Interviewer: The target is a peptidase C39 domain-containing protein from a BD1-7 clade bacterium.

Target sequence: MKFNENIAGVLSPTLKEMVLARGGLKSYITRAESLGVTHCDFSAIRKADYIEVRFVACGVAVPGHYCLVLGPQGRVVSKETVFPSA

Starting nanobody, numbered sequentially along the chain: QVQLQESGGGSVQPGGSLTLSCAASGYPVSKLNTGWFRQAPGKENEGVAAIIASGGTTTYADSVKGRFTISRDNAKDTVYLRMNSLKPEDTAIYYCASNIDDEEYEDDDFYWGQGTQVTVSS

Computed backbone of the complex, before any changes:
């Protein structure tokens, strides 16, 4: 899987690697790859009190998403996995 | 439930060394991605180092490369941060954090310890 990254200045290298290694994200990516997806949008946006991290499969009819919201001190506030489908 | 407890913090002079420990329980550390993060007063949380369960890949912040080493002892369910050549700017509360590296496991949280203070006085 190749990532179109828009995360500069929001995710440290340490946090980025731990996010990329999360089991739930790997599950989303495996499903996307089974549909022939080769690229995924990887974005992170800093809001006032949280960071929103999002992965979206490219070039598939229903991309779904994997979304992670990180609050103060890095705690997960919410997570959502919507698997892609053809 | 993953529980993390940090230890090994303290006060040292510039140029000194400390080793921090992160003891994990509730899940094998061999299946946890584990990182060290630090927060100084008035600053944002900074990622320091991580060790990834699959493949054992390590990552470091540029500010600590060559001085800090992250390692893992699976038999003791413990992750270490060896800190050498300490500087006043390394002064912070250090936290370990983990998430589960398993494709079939539902992601519940990043699990965080309570923190350990490191003070490097000039």
């Amino acid at each position: 899987m190749k990532f179109n990254e828009n995360i500069a200045g929001v995710l440290s290298p340490t946090l980025k690697e731990m996010v990329l290694a999360r089991g739930g994200l790997k599950s989303y990516i495996t499903r996307a790859e089974s549909l022939g997806v080769t690229h995924c949008d990887f974005s992170a946006i800093r809001k006032a009190d949280y960071i929103e991290v999002r992965f979206v499969a490219c070039g598939v009819a229903v991309p779904g998403h994997y979304c992670l919201v990180l609050g103060p001190q890095g705690r997960v506030v919410s997570k959502e996995t919507v698997f892609p489908s053809a | 439930q993953v529980q993390l407890q940090e230890s090994g913090g303290g006060s040292v002079q510039p140029g000194g060394s400390l080793t921090l420990s992160c003891a994990a329980s509730g899940y094998p550390v061999s299946k946890l991605n584990t990182g060290w993060f630090r927060q100084a007063p008035g600053k944002e949380n900074e990622g320091v180092a991580a060790i990834i369960a699959s493949g054992g890949t390590t990552t470091y912040a540029d500010s600590v490369k060559g001085r800090f080493t992250i390692s893992r002892d699976n038999a003791k369910d413990t992750v270490y941060l060896r800190m050498n050549s300490l500087k006043p700017e390394d002064t912070a509360i250090y936290y370990c954090a983990s998430n589960i590296d398993d494709e079939e496991y539902e992601d519940d949280d990043f699990y965080w310890g309570q923190g350990t203070q490191v003070t490097v006085s000039s």

Designer: All structures and binding outcomes here are computed, not measured.

Interviewer: With D101V/D107S in the binder's CDR3, is binding tightened or loosened?

Designer: Greatly loosened, by the look of the prediction. Asp101 starts with a salt bridge to the target's Lys26, which valine cannot make, while Asp107 only grazes the target's Lys79. The mutant has no reliable docked structure, and this pair alone cannot tell us which swap matters.

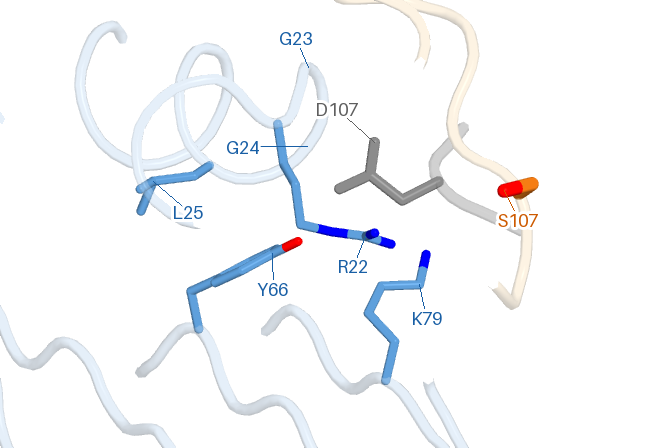
D107S near the target's Arg22, Tyr66 and Lys79, with the old side chain gray, the new one orange and target residues blue. Throughout, dashed lines are the polar contacts of just the one model drawn; the description keeps to bonds found in a majority of the models.

Interviewer: Does N33S/D107I weaken or strengthen the association?

Designer: It is predicted to weaken it. In CDR1, Asn33 hydrogen-bonds to the backbone of the target's Ala21, whereas the shorter serine only skims Ala21 and Met18. Ile107 finds no lasting contact, and the binder's Phe110 leaves the target's Arg22. Either swap could be responsible.

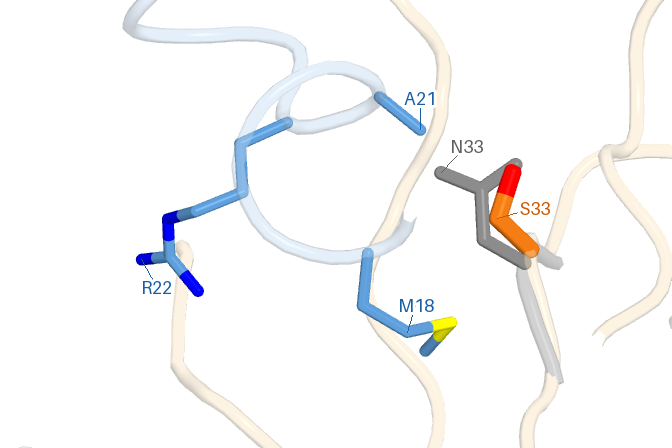
N33S beside the target's Met18, Ala21 and Arg22.

Interviewer: Tell me if D107T alone compromises binding.

Designer: Yes, modelled binding is compromised. Threonine loses aspartate's faint contact with the target's Lys79, although the binder's Asn45 gains a hydrogen bond to the target's Gln73 backbone. Such small changes don't readily explain the drop.

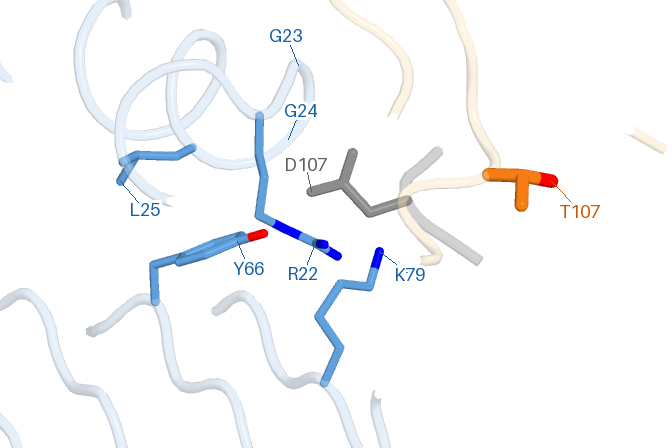
D107T with the target's Arg22, Tyr66 and Lys79.

Interviewer: In which direction does S54D/D101R push binding?

Designer: Steeply downward in the prediction. Ser54, in CDR2, and Asp101 both engage the target's Lys26, by a hydrogen bond and a salt bridge respectively. Arginine at 101 could repel that lysine, but the mutant has no trustworthy placement in which to check.

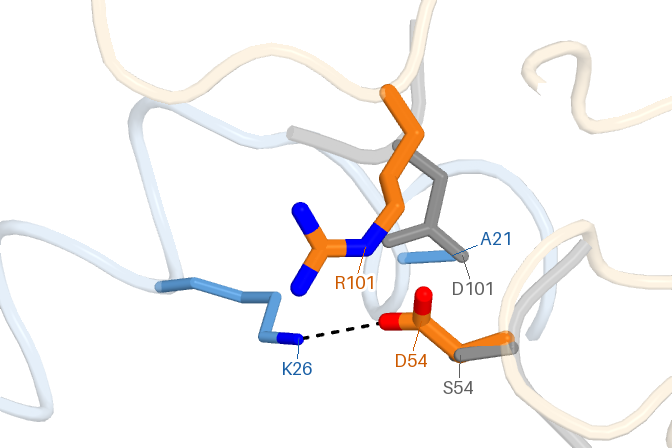
S54D/D101R with the target's Ala21 and Lys26.

Interviewer: Where does D101G/F110Y land relative to the baseline, our best design so far?

Designer: Below it, as computed. Gly101 reaches the target's Lys26 through a backbone hydrogen bond instead of a salt bridge, and the binder's Ser54 lets go of that lysine. In CDR3, Tyr110 keeps phenylalanine's contacts with the target's Met18, Arg22 and Val76 but loses Leu15. Its hydroxyl may suit that greasy patch poorly, though neither swap is isolated.

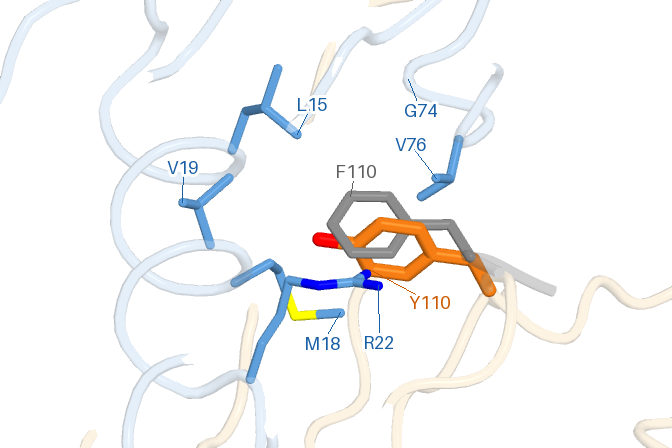
F110Y among the target's Leu15, Met18, Arg22 and Val76.

Interviewer: True or false: E103Y/Y105L, both in CDR3, would boost affinity.

Designer: False; predicted affinity goes down. Glu103 rests against the target's Lys26 and hydrogen-bonds to Thr30. Tyrosine keeps the Lys26 contact, adds Gly23 and bonds to Ser27 through its backbone, but gives up Thr30. Leu105 loses tyrosine's light touch on the target's Gly23 and Gly24. The binder's Asp108 gains a salt bridge to the target's Lys79, while its Ala50, Ser54 and Asn99 each shed a contact.

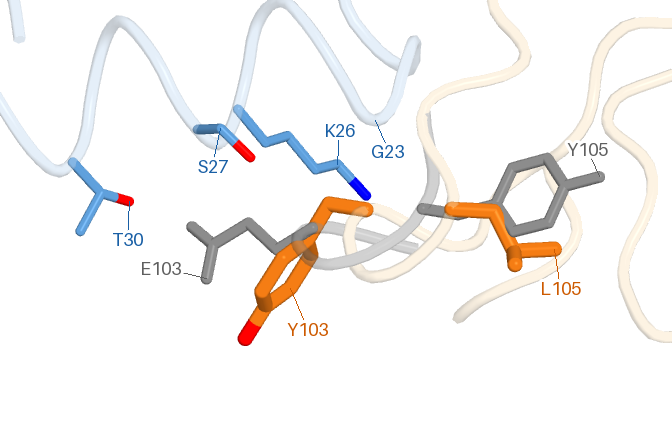
E103Y/Y105L with the target's Gly23, Lys26, Ser27 and Thr30.

Interviewer: With D101V by itself, is binding tightened or loosened?

Designer: Sharply loosened, going by the prediction, and again the complex cannot be placed with confidence. This swap alone is enough to upset the starting design, which seems to depend on its salt bridge to the target's Lys26.

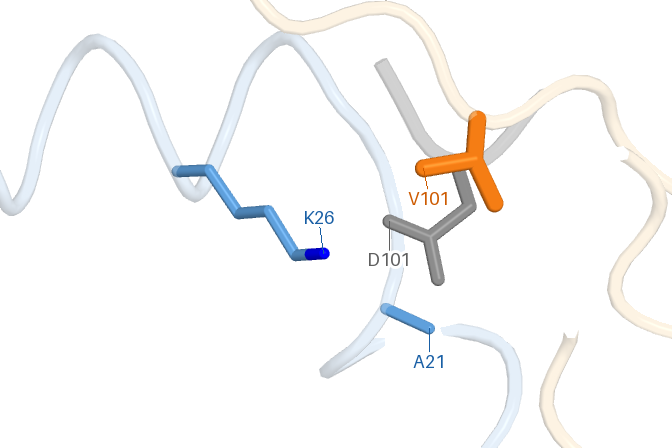
D101V near the target's Ala21 and Lys26.

Interviewer: Does Y105F/D109S weaken or strengthen the association?

Designer: It weakens it in the model. Asp109, in CDR3, forms a salt bridge with the target's Arg75 and a hydrogen bond to the Val76 backbone. Serine makes neither, merely brushing the target's Arg22 and Val76, while Phe105 has no persistent contact. The lost acid is the likelier cause, but the swaps come together.

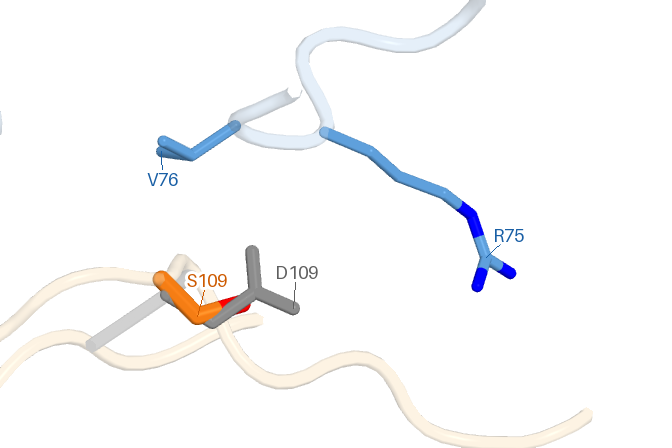
D109S beside the target's Arg75 and Val76.

Interviewer: Tell me if D107W compromises binding.

Designer: Yes, it is expected to. Trp107 and the binder's neighbouring Asp108 both gain hydrogen bonds from their backbones to the target's Lys79, so the contacts don't explain the decline. Extra hydrogen bonds need not make a better design.

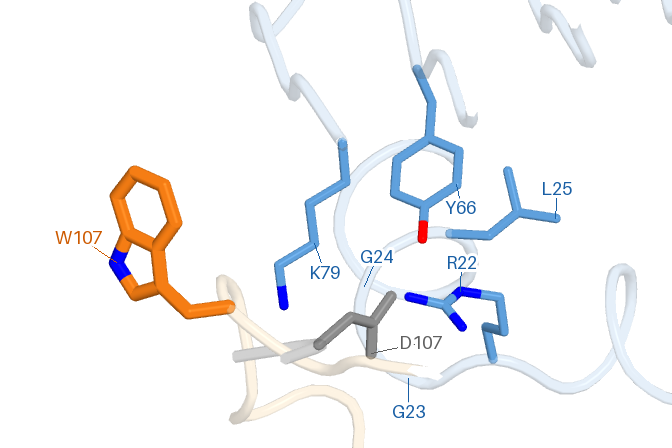
D107W with the target's Arg22, Tyr66 and Lys79.

Interviewer: In which direction does S54R push binding?

Designer: Downward, as modelled. Serine's hydrogen bond to the target's Lys26 gives way to a positive charge close to that positive lysine. Repulsion is the natural reading.

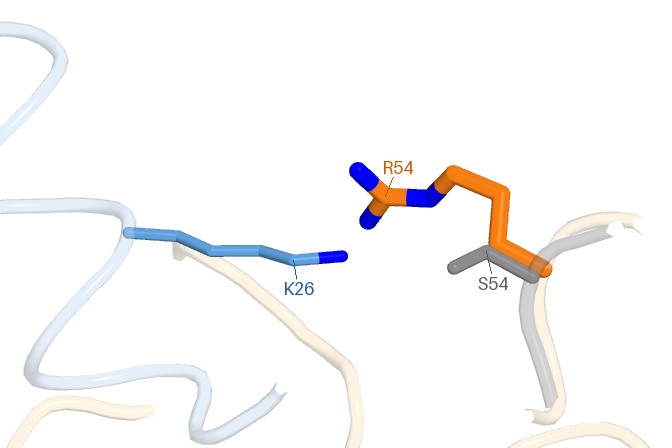
S54R next to the target's Lys26.

Interviewer: Where does T57S/N99D land relative to the baseline?

Designer: Far above it in the prediction, so it becomes the baseline. Position 57, in CDR2, has no sustained contact either way. In CDR3, Asn99 lies against the target's Arg22 and hydrogen-bonds to the Met18 backbone; aspartate instead forms a salt bridge with Arg22, as the binder's Glu106 now does too. The binder's Asn45 gains a bond to the target's Gln73, while Asn33 loses its hydrogen bond and Phe37 and Ile52 lose some packing. Pairing acids with the arginine plausibly drives the gain, though N99D is not tried alone.

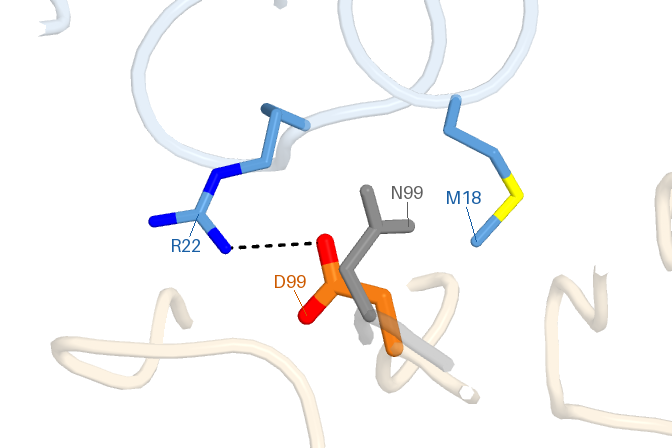
N99D with the target's Met18 and Arg22.

Interviewer: True or false: D109R would boost affinity.

Designer: False; computed affinity falls a long way. Arginine forfeits the salt bridge to the target's Arg75 and the hydrogen bond to Val76, which it now hardly reaches. The binder's Asn45, Ala50 and Glu103 lose contacts too. This spot appears to want a negative charge.

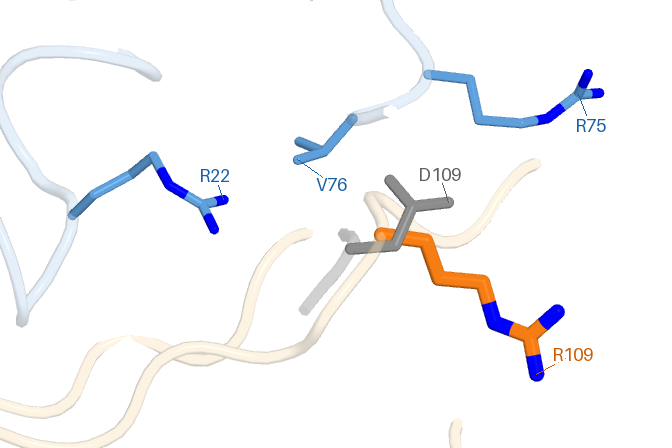
D109R with the target's Arg22, Arg75 and Val76.

Interviewer: With N33I, is binding tightened or loosened?

Designer: Tightened, the prediction suggests, and we carry it forward. In this baseline Asn33 only leans on the target's Ala21, whereas isoleucine nestles against Glu17, Met18 and Ala21. The binder's Phe37 regains the target's Met18, Ala50 shifts from Met18 to Thr14, and Val48 bonds to Thr14 through its backbone, though Thr59 and Glu106 each drop a contact. A branched hydrophobic side chain probably covers this helix face better than a small polar one.

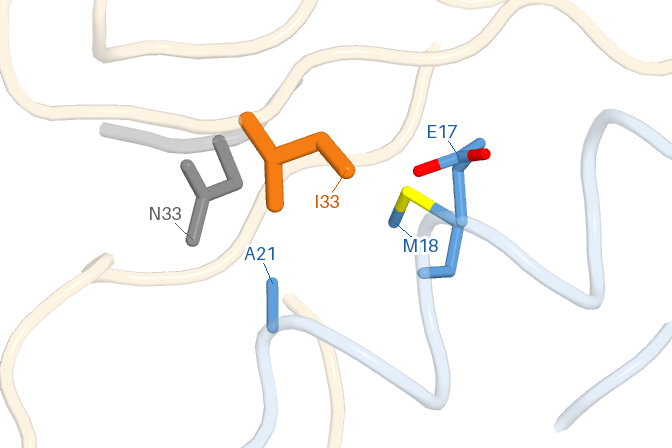
N33I against the target's Glu17, Met18 and Ala21.

Interviewer: On this baseline, does D101V/D107S weaken or strengthen the association?

Designer: It strengthens it, as predicted, and becomes the baseline. Val101 trades the salt bridge for packing against the target's Lys26, and Ser107 keeps the backbone hydrogen bond that Asp107 now makes to the target's Arg22. The binder's Asn45 slips off the target's Gln73. This same pair badly hurts the starting design's prediction. Perhaps the new hold on Arg22 and the Ile33 packing make the Lys26 salt bridge dispensable, but the contacts don't show why the pair helps.

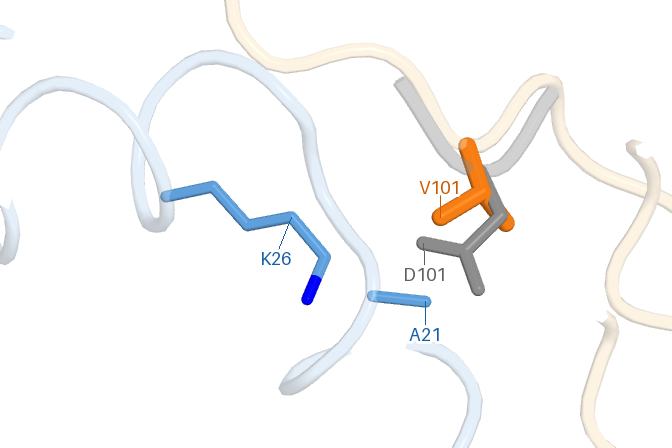
D101V with the target's Ala21 and Lys26.

Interviewer: Tell me if T59A/D99Y compromises binding.

Designer: Yes, severely in the model, which finds no dependable binding arrangement. Thr59, in CDR2, only flanks the target's Pro13, Thr14 and Glu17, whereas Asp99 holds a salt bridge to Arg22. Replacing that acid with a bulky neutral ring is the likelier culprit, though T59A may contribute.

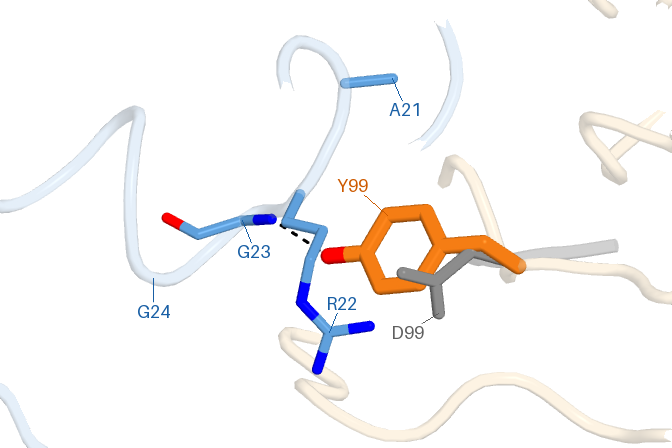
D99Y near the target's Ala21, Arg22, Gly23 and Gly24.

Interviewer: In which direction does D109Y push binding?

Designer: Far downward, by the prediction. Tyrosine loses aspartate's bonds to the target's Arg75 and Val76, keeping only glancing contact with Arg22 and Val76. The binder's Val101 and Glu103 come away from the target, and new contacts at Asn45, Ala97 and Glu106 don't compensate. Serine, arginine and tyrosine at 109 all lose the salt bridge, which points to the acid as the essential feature.

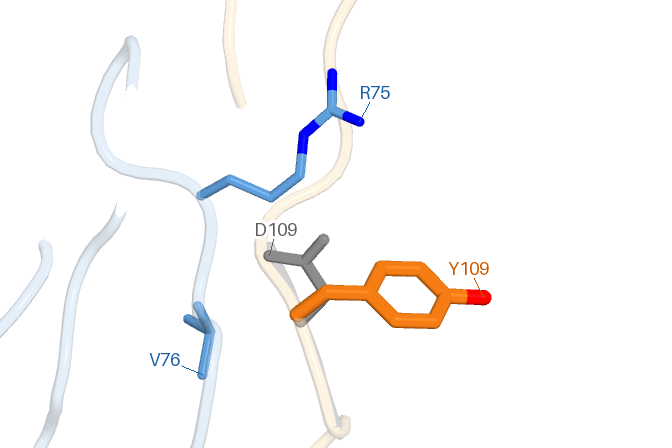
D109Y beside the target's Arg75 and Val76.

Interviewer: Where does E106D/S107D land relative to the baseline?

Designer: Below it, as computed. Glu106, in CDR3, forms salt bridges with the target's Arg22 and Lys79 and hydrogen-bonds to Tyr66 and the Gly24 backbone. Aspartate keeps most of this and adds a bond to the Gly23 backbone, but loses the Lys79 bridge, perhaps for lack of reach. Asp107 retains serine's backbone bond to Arg22, while the binder's Val101 and Glu103 disengage. The two swaps can't be separated.

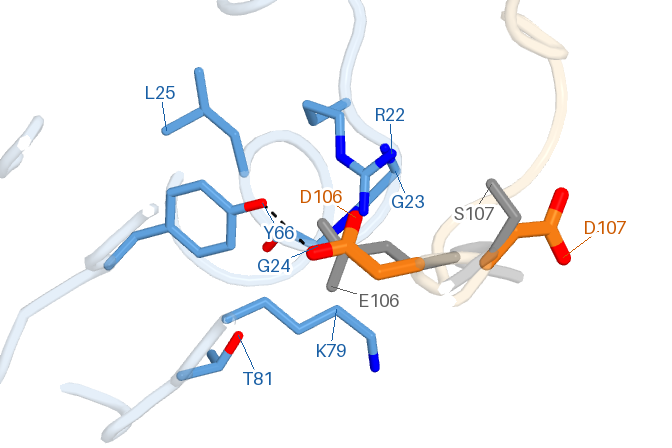
E106D/S107D among the target's Arg22, Gly23, Gly24, Tyr66 and Lys79.

Interviewer: Which design comes out best overall?

Designer: The one carrying N33I/T57S/N99D/D101V/D107S. It is predicted to bind far better than the start, with a confidently modelled interface.

Its sequence: QVQLQESGGGSVQPGGSLTLSCAASGYPVSKLITGWFRQAPGKENEGVAAIIASGGSTTYADSVKGRFTISRDNAKDTVYLRMNSLKPEDTAIYYCASDIVDEEYESDDFYWGQGTQVTVSS

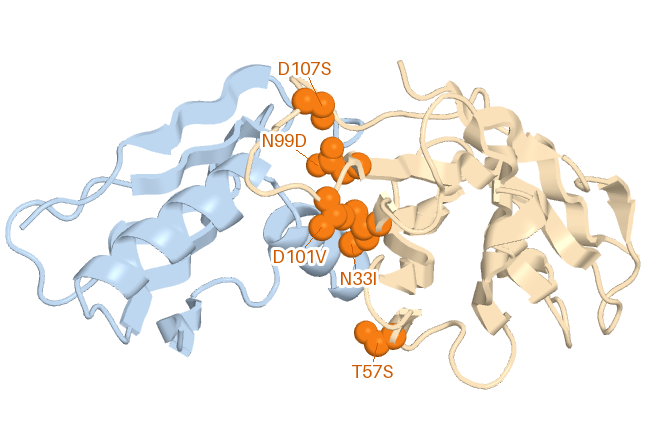
The whole final complex, with the target pale blue, the binder pale orange and side chains that differ from the start as orange spheres.

Interviewer: What does this target want from a binder?

Designer: The predictions favor CDR3 acids facing its positive residues: Asp99 at the target's Arg22, the longer Glu106 spanning Arg22 and Lys79, Asp108 at Lys79, and Asp109 at Arg75. The binder's Glu103 also holds the target's Lys26 and Thr30, and framework Glu44 pairs with Arg46.

They also favor hydrophobic cover for the target's helix around Met18, supplied by the binder's Ile33, Phe37 and Phe110, with Trp112 resting against the target's Gly74 and Arg75.

They disfavor putting arginine near the target's Lys26 or Arg75, or giving up the acids at binder positions 99 and 109. Positions 101 and 107 depend on context: valine and serine are favored together in the design that already carries N33I/T57S/N99D, while the starting design fares better with both aspartates.